Designing a nanobody against a Lactococcus helix-turn-helix transcriptional regulator

Target, the regulator or possibly one domain of it: MTKTKLQIMREKKGLTVRELAEKMSENRQWLGNYMAKIEAIEQGASIHCFSDYGIKHLAQVLGCSVDELVEEE

Starting nanobody, numbered sequentially along the chain: EVQLVESGGGLVQPGGSLRLSCAASGFFISFWYMSWVRQAPGKGLEWIGRINPSGSTKYNPSLQSLVTISRDNSKNTLYLQMNSLRAEDTATYYCARIDRKGGRRTYYWGQGTTVTVSS

Modelled complex:
């Protein structure tokens, strides 16, 4: 029942995993990769499977701060 | 199905080196924090170190000169290189996946591989 910070913010924005991945992908070349990472993070994987730039981009798309996406150590 | 299978343990002489492997299936190790932990006979768990998705490692300070954690993402396999082994390094060695969800950590463990350091 516990949701990750990424899942909470994605759901607050009203986006599916695919829709978030689409907003992360400028030309859809990496859509499958972004979807796999988002799905894994929502299951407990590290958000650092995205680069630092990618994490900032997630925060921008979701309208939140990076700190609102990063799980405690 | 998530599985972690450690291998490469066995008998090694003092001063020797050994590389342990942890084959993962059901997930991509490159997305997760992965860790090695050991348990000597009759003792508690001792953390060895971890590797994050970027490949950055951190180690138990008492072991850091003796161990190296690495991985091969194409084989979905985590490694532990151990050098200058001594009798006190005799233990069962486990790899672990660390799930981080809602401020909680849970660990998914392998079955372990046993290393015995003895003449």
């Amino acid at each position: 029942m516990t949701k990750t910070k990424l899942q909470i913010m994605r759901e607050k924005k009203g986006l599916t995993v695919r829709e978030l991945a689409e907003k992360m992908s400028e030309n859809r070349q990496w859509l499958g990769n972004y979807m796999a990472k988002i799905e894994a993070i929502e299951q407990g994987a590290s958000i650092h499977c995205f680069s630092d730039y990618g994490i900032k981009h997630l925060a921008q798309v979701l309208g939140c701060s990076v700190d609102e996406l990063v799980e405690e150590e | 199905e998530v599985q972690l299978v450690e291998s490469g343990g066995g008998l090694v002489q003092p001063g020797g080196s050994l590389r342990l492997s942890c084959a993962a299936s059901g997930f991509f190790i490159s997305f997760w924090y992965m860790s090695w932990v050991r348990q000597a006979p009759g003792k508690g768990l001792e953390w060895i170190g971890r590797i994050n998705p970027s490949g950055s490692t951190k180690y138990n300070p008492s072991l850091q000169s003796l161990v190296t954690i690495s991985r091969d993402n194409s084989k979905n396999t985590l490694y532990l290189q151990m050098n200058s082994l001594r009798a006190e390094d005799t233990a069962t060695y486990y790899c672990a996946r660390i799930d981080r969800k809602g401020g909680r950590r849970t660990y998914y463990w392998g079955q372990g591989t046993t290393v015995t350091v003895s003449s």

Every structure and binding outcome described here is computed rather than measured.

1. Does changing the binder's glycine 102 to phenylalanine help, hurt or make no difference? Result: It hurts predicted binding. Gly102, in the CDR3 loop, only grazes the target, while the new ring rests against target Thr2 and Lys3. That added contact does not explain the loss.

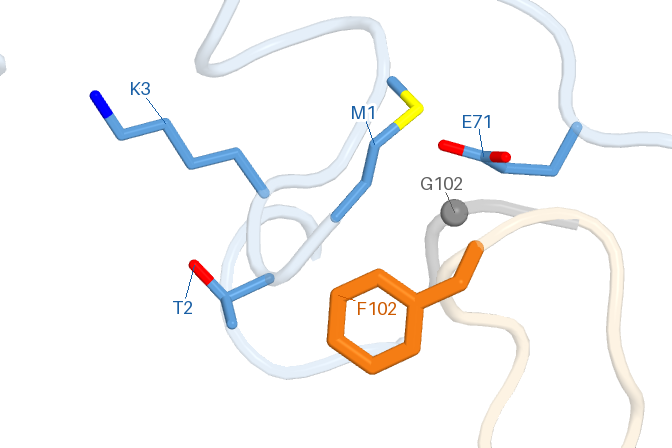
Glycine 102 (gray) to phenylalanine (orange), with target Thr2, Lys3 and Glu71 in blue. Dashes in these pictures mark polar contacts in a single prediction; the discussion ignores those that don't recur across predictions.

2. Does tryptophan 32 to valine give stronger binding than the starting design? Result: No, predicted binding weakens sharply. In CDR1, Trp32 lies against target Gln43, Gly44 and Ala45. The variant cannot be placed reliably on the target, perhaps because valine is too small to cover this stretch.

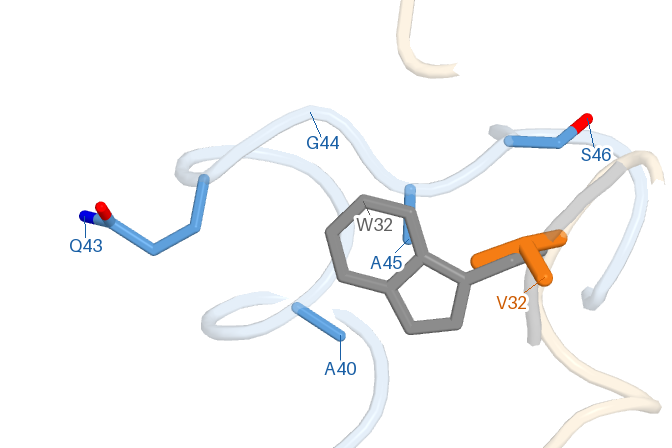
Tryptophan 32 to valine, near target Gln43, Gly44 and Ala45.

3. Is the interaction likely to be reinforced by phenylalanine 31 to valine with glycine 102 to alanine? Result: No, it is likely to be badly undermined. Phe31 in CDR1 nestles among target Ala36, Lys37, Ala40 and Cys49, and its backbone hydrogen-bonds to that of Ser46. No dependable complex emerges for the variant. Losing the ring is a plausible cause, though Ala102 may contribute.

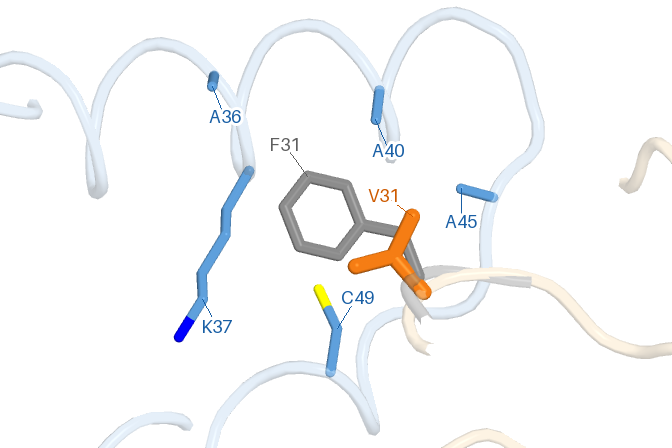
Phenylalanine 31 to valine, near target Ala36, Lys37, Ala40 and Cys49.

4. Do tyrosine 33 to arginine, proline 53 to valine and arginine 100 to isoleucine together help, hurt or change nothing? Result: They help predicted binding, making this the best design so far. Position 33 trades contact with target Ser46 for a salt bridge to Glu73. Val53, in CDR2, keeps target Ser46 and Cys49 but loses His48. Ile100 retains the backbone hydrogen bond to target Gly44, drops a bond to Glu72 and leans on Glu71 instead of Glu73. Pairing opposite charges may help, but no single substitution can take the credit.

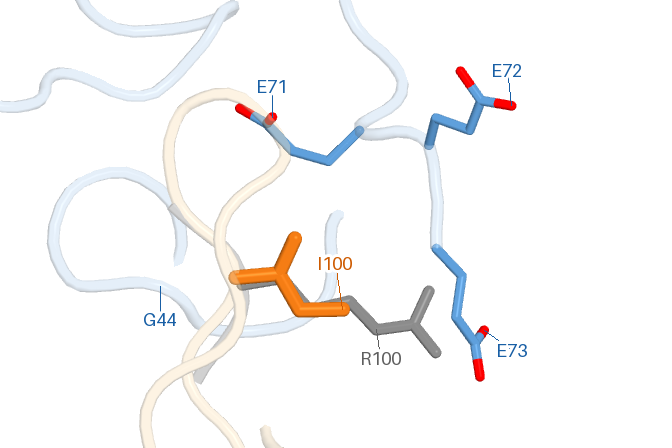
Arginine 100 to isoleucine, near target Gly44, Glu71, Glu72 and Glu73.

5. Does tryptophan 32 to phenylalanine with aspartate 99 to asparagine strengthen binding over this new design? Result: No, predicted binding weakens. Phe32 touches target Ala40, Gly44 and Ala45, as tryptophan does, and Asn99 settles against target Gly44, which aspartate only brushes. The smaller ring may cover the surface less fully, but the contacts show no clear cause.

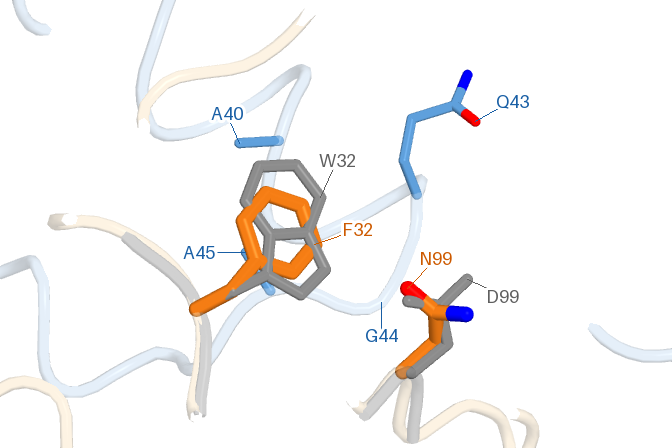
Tryptophan 32 to phenylalanine and aspartate 99 to asparagine, near target Ala40, Gly44 and Ala45.

6. Is tryptophan 32 to tyrosine likely to reinforce the interaction? Result: No, it is expected to undermine it severely. Tyr32 keeps target Gly44 and Ala45 but loses Ala40. New contacts from binder Val53 to target His48 and binder Asp99 to target Gly44 do not compensate. The site seems to prefer tryptophan's broad double ring.

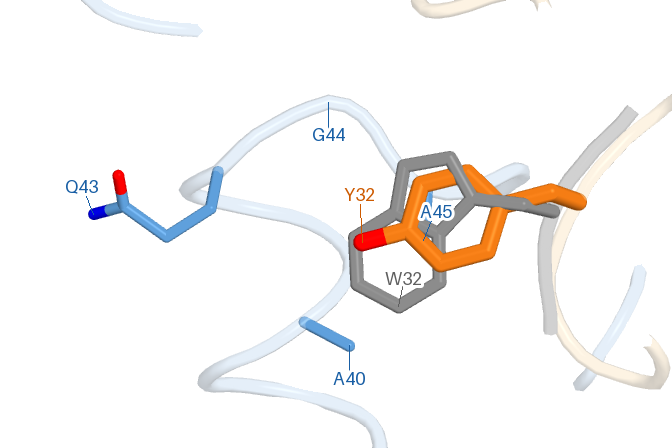
Tryptophan 32 to tyrosine, near target Ala40, Gly44 and Ala45.

7. Are arginine 33 to glutamine, aspartate 99 to tyrosine and glycine 103 to tyrosine together helpful, harmful or neutral? Result: They are very harmful to predicted binding, leaving no reliable placement. Glutamine lacks the charge for Arg33's salt bridge to target Glu73, and two tyrosines might crowd CDR3, where Gly103's backbone bonds to target Glu71. These effects cannot be separated.

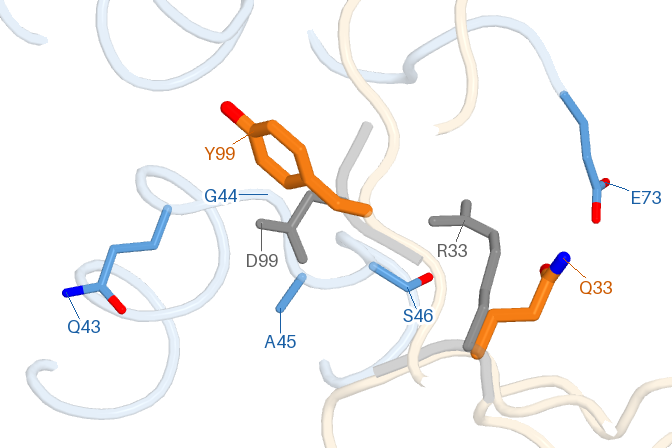
Aspartate 99 to tyrosine and arginine 33 to glutamine, near target Gln43, Gly44 and Glu73.

8. Do arginine 33 to histidine, isoleucine 100 to asparagine and lysine 101 to leucine bring stronger binding? Result: No, predicted binding roughly matches the best design so far, which stays. His33 swaps the salt bridge for contact with target Ser46, Asn100 adds a hydrogen bond to target Glu72's backbone, and Leu101 keeps target Gln43 and Gly44 but loses Thr2 and Thr4. Binder Gly102 also loses a backbone bond to target Glu71. Gains and losses may cancel.

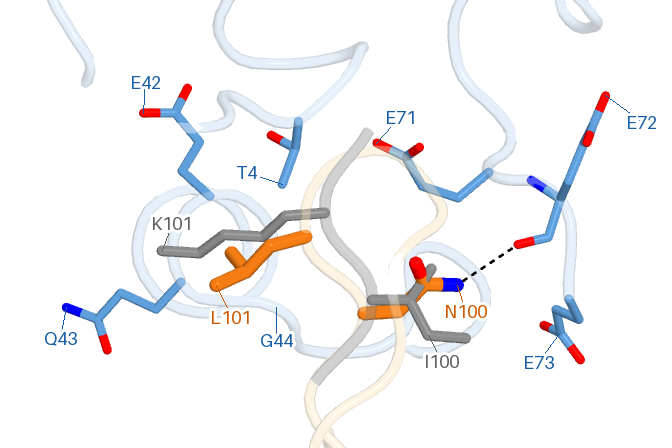
Lysine 101 to leucine and isoleucine 100 to asparagine, near target Thr4, Gln43, Gly44 and Glu72.

9. Is the interaction likely to be reinforced by phenylalanine 31 to serine with glycine 103 to glutamate? Result: No, it is likely to be greatly weakened, and its geometry becomes uncertain. Small, polar serine probably cannot replace the ring against target Ala36 and Ala40, and Glu103 may repel target Glu71. Either could be responsible.

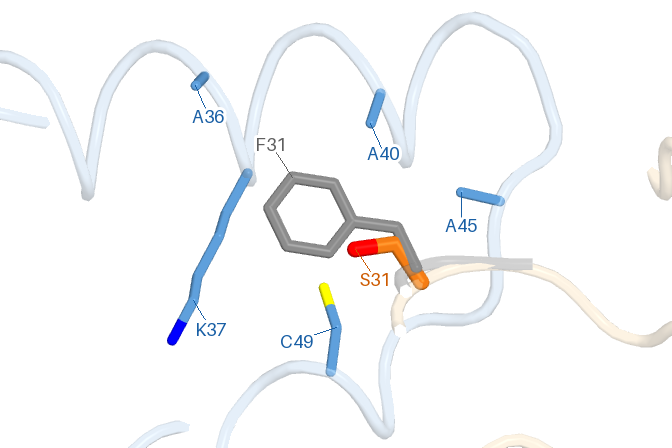
Phenylalanine 31 to serine, near target Ala36, Lys37, Ala40 and Cys49.

10. Does glycine 102 to glutamate help, hurt or make no difference? Result: It hurts predicted binding. Glu102 keeps the backbone hydrogen bond to target Glu71 and adds contact with Thr2, but its negative charge may sit poorly beside the target's acidic tail.

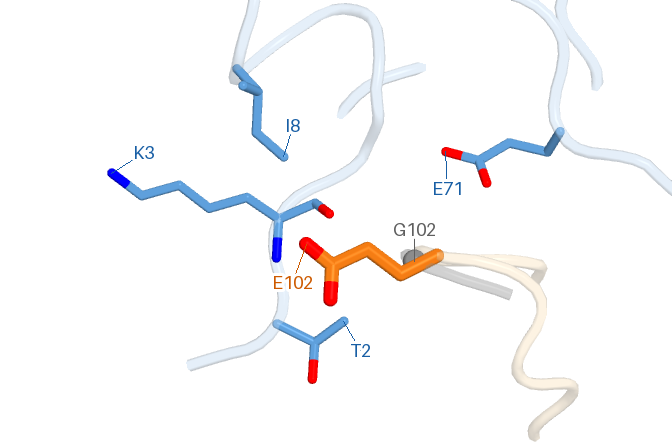
Glycine 102 to glutamate, near target Thr2 and Glu71.

11. Does isoleucine 29 to phenylalanine with glycine 102 to phenylalanine bring stronger binding? Result: Yes, predicted binding is much stronger, and both substitutions carry forward. Phe102 keeps the backbone bond to target Glu71 and reaches the helical residues Lys5 and Ile8, whose hydrocarbon portions plausibly suit a ring. Phe29 makes no lasting contact, but binder Phe28 now meets target Ala36, binder Arg50 forms a salt bridge with target Glu73, and binder Val53 shifts from target Cys49 to His48. Phe102 sits differently and fares worse in variant 1, so its value seems to depend on the surrounding sequence.

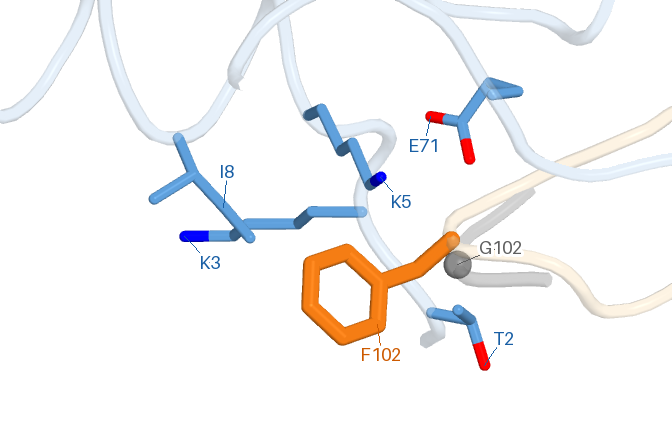
Glycine 102 to phenylalanine, near target Lys5, Ile8 and Glu71.

12. Are tryptophan 32 to glutamine, lysine 101 to asparagine and arginine 105 to histidine likely to reinforce the interaction? Result: No, they are expected to undermine it severely, with no convincing bound arrangement. Beforehand, Trp32 covers target Gln43 through Ala45, Lys101 touches target Thr2, Thr4 and Gln43, and Arg105 holds target Glu73. The outcome fits the earlier losses of tryptophan, though all three substitutions may matter.

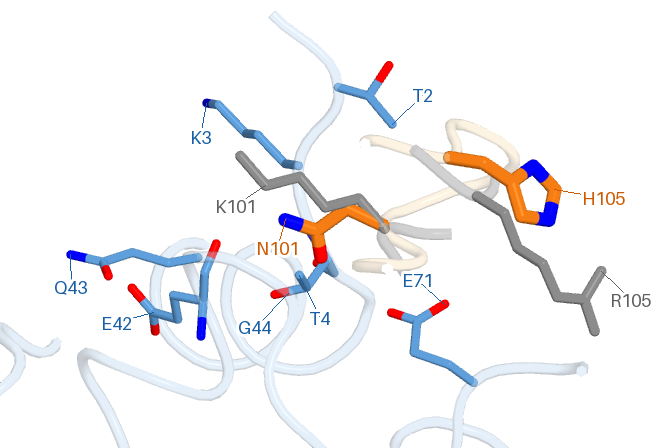
Lysine 101 to asparagine and arginine 105 to histidine, overlaid on the earlier design's pose near target Thr2, Thr4, Gln43 and Glu71.

13. Is arginine 105 to asparagine helpful, harmful or neutral? Result: It is harmful to predicted binding. Arg105 rests on target Glu73 and hydrogen-bonds to its backbone, whereas the shorter, uncharged asparagine makes no consistent contact. Binder Arg50 and Ile100 also lose hold of that glutamate, suggesting that Arg105 helps position the target's tail.

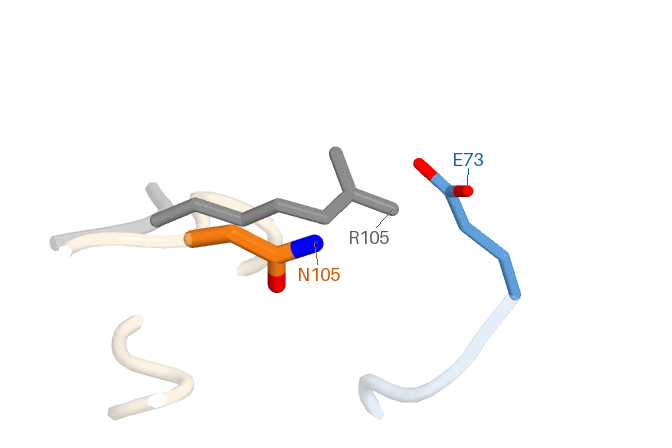
Arginine 105 to asparagine, with target Glu73.

14. Does isoleucine 100 to asparagine alone bring stronger binding? Result: No, predicted binding weakens greatly. Asn100 keeps target Gly44 and Glu71 and gains a hydrogen bond to Glu72's backbone, but loses Glu73, while binder Lys101 loses target Thr2. Nonpolar packing may be worth more here than the extra bond. Variant 8 tolerates this substitution, perhaps because its neighbors differ.

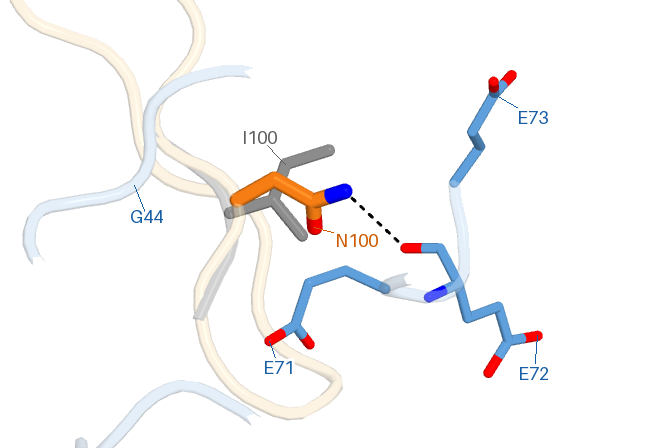
Isoleucine 100 to asparagine, near target Gly44, Glu71, Glu72 and Glu73.

15. Is the interaction likely to be reinforced by aspartate 99 to leucine? Result: Yes, it is predicted to be reinforced, and Leu99 is kept. Both side chains only skim target Gln43 and Gly44, and binder Arg105 stops resting on target Glu73, so the contacts do not explain the gain. Shedding a negative charge may suit a site with an acidic tail.

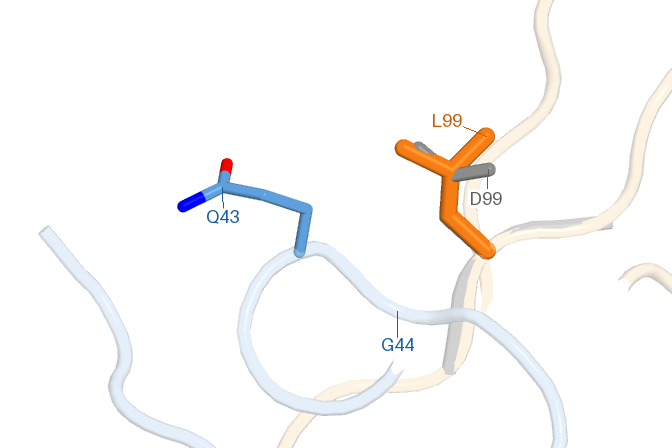
Aspartate 99 to leucine, near target Gln43 and Gly44.

16. Does valine 53 to proline with glycine 103 to asparagine help, hurt or change nothing? Result: It badly hurts predicted binding. Pro53 adds target Cys49 to Ser46 and His48, and Asn103 keeps the bond to target Glu71 while adding one to Glu72. However, binder Trp32 loses target Gln43, and binder Arg33 loses target Ser46. Both substitutions restrict the backbone, which may disturb the neighboring fit.

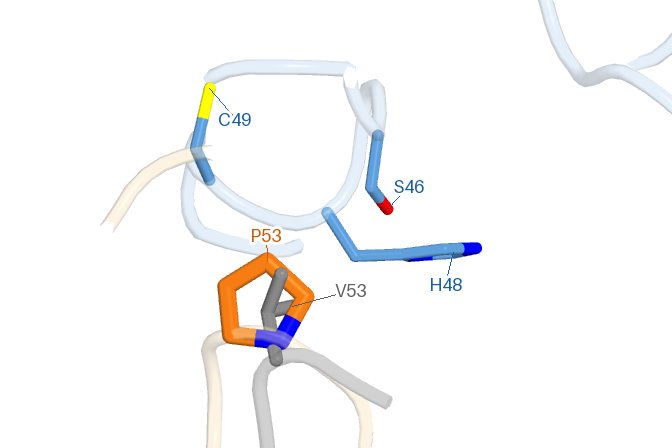
Valine 53 to proline, near target Ser46, His48 and Cys49.

17. Do valine 53 to isoleucine, isoleucine 100 to methionine and phenylalanine 102 to glycine bring stronger binding? Result: No, predicted binding weakens. Ile53 adds target Cys49 and Met100 preserves isoleucine's contacts, but Gly102 gives up target Lys5 and Ile8. The missing ring is the likeliest cause, though it is not tested alone.

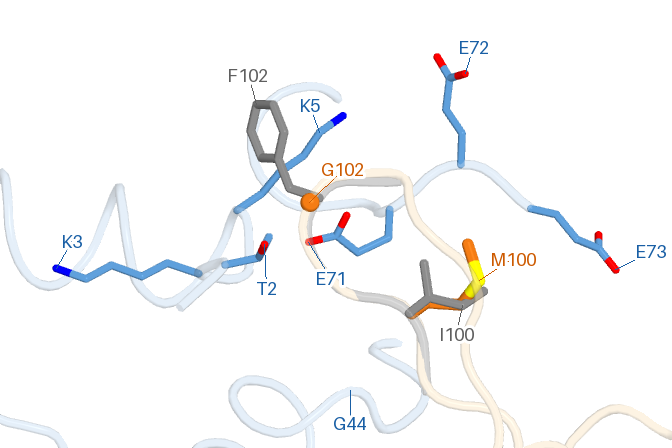
Isoleucine 100 to methionine and phenylalanine 102 to glycine, near target Lys5, Gly44, Glu71 and Glu73.

The best design overall is variant 15, predicted to bind far better than the start. It carries the new residues Phe29, Arg33, Val53, Leu99, Ile100 and Phe102.

Final sequence: EVQLVESGGGLVQPGGSLRLSCAASGFFFSFWRMSWVRQAPGKGLEWIGRINVSGSTKYNPSLQSLVTISRDNSKNTLYLQMNSLRAEDTATYYCARILIKFGRRTYYWGQGTTVTVSS

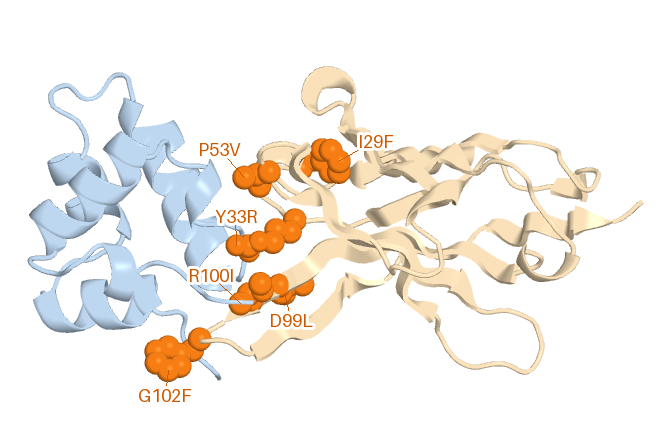
The final complex, with the target in pale blue, the binder in pale orange and the substituted side chains as orange spheres.

Against this target, the predictions favor two aromatic anchors in CDR1: Phe31 against target Ala36, Lys37, Ala40 and Cys49, and Trp32 across target Gln43 through Ala45. Nearby, Phe28 meets target Ala36, and a compact Val53 meets target Ser46 and His48. In CDR3, they favor nonpolar side chains at 99 and 100 and, in this sequence context, a ring at 102 that reaches target Lys5 and Ile8. Arginine is preferred to asparagine at 105, beside the acidic tail. Hydrogen bonds from the binder's backbone to target Gly44, Ser46 and Glu71 support this packing.

The predictions disfavor shrinking either anchor or putting a negative charge at binder position 102. Gly103 seems best left alone, although it is only ever changed alongside other residues. Extra hydrogen bonds are no guarantee of improvement, especially when they come with a loss of existing packing.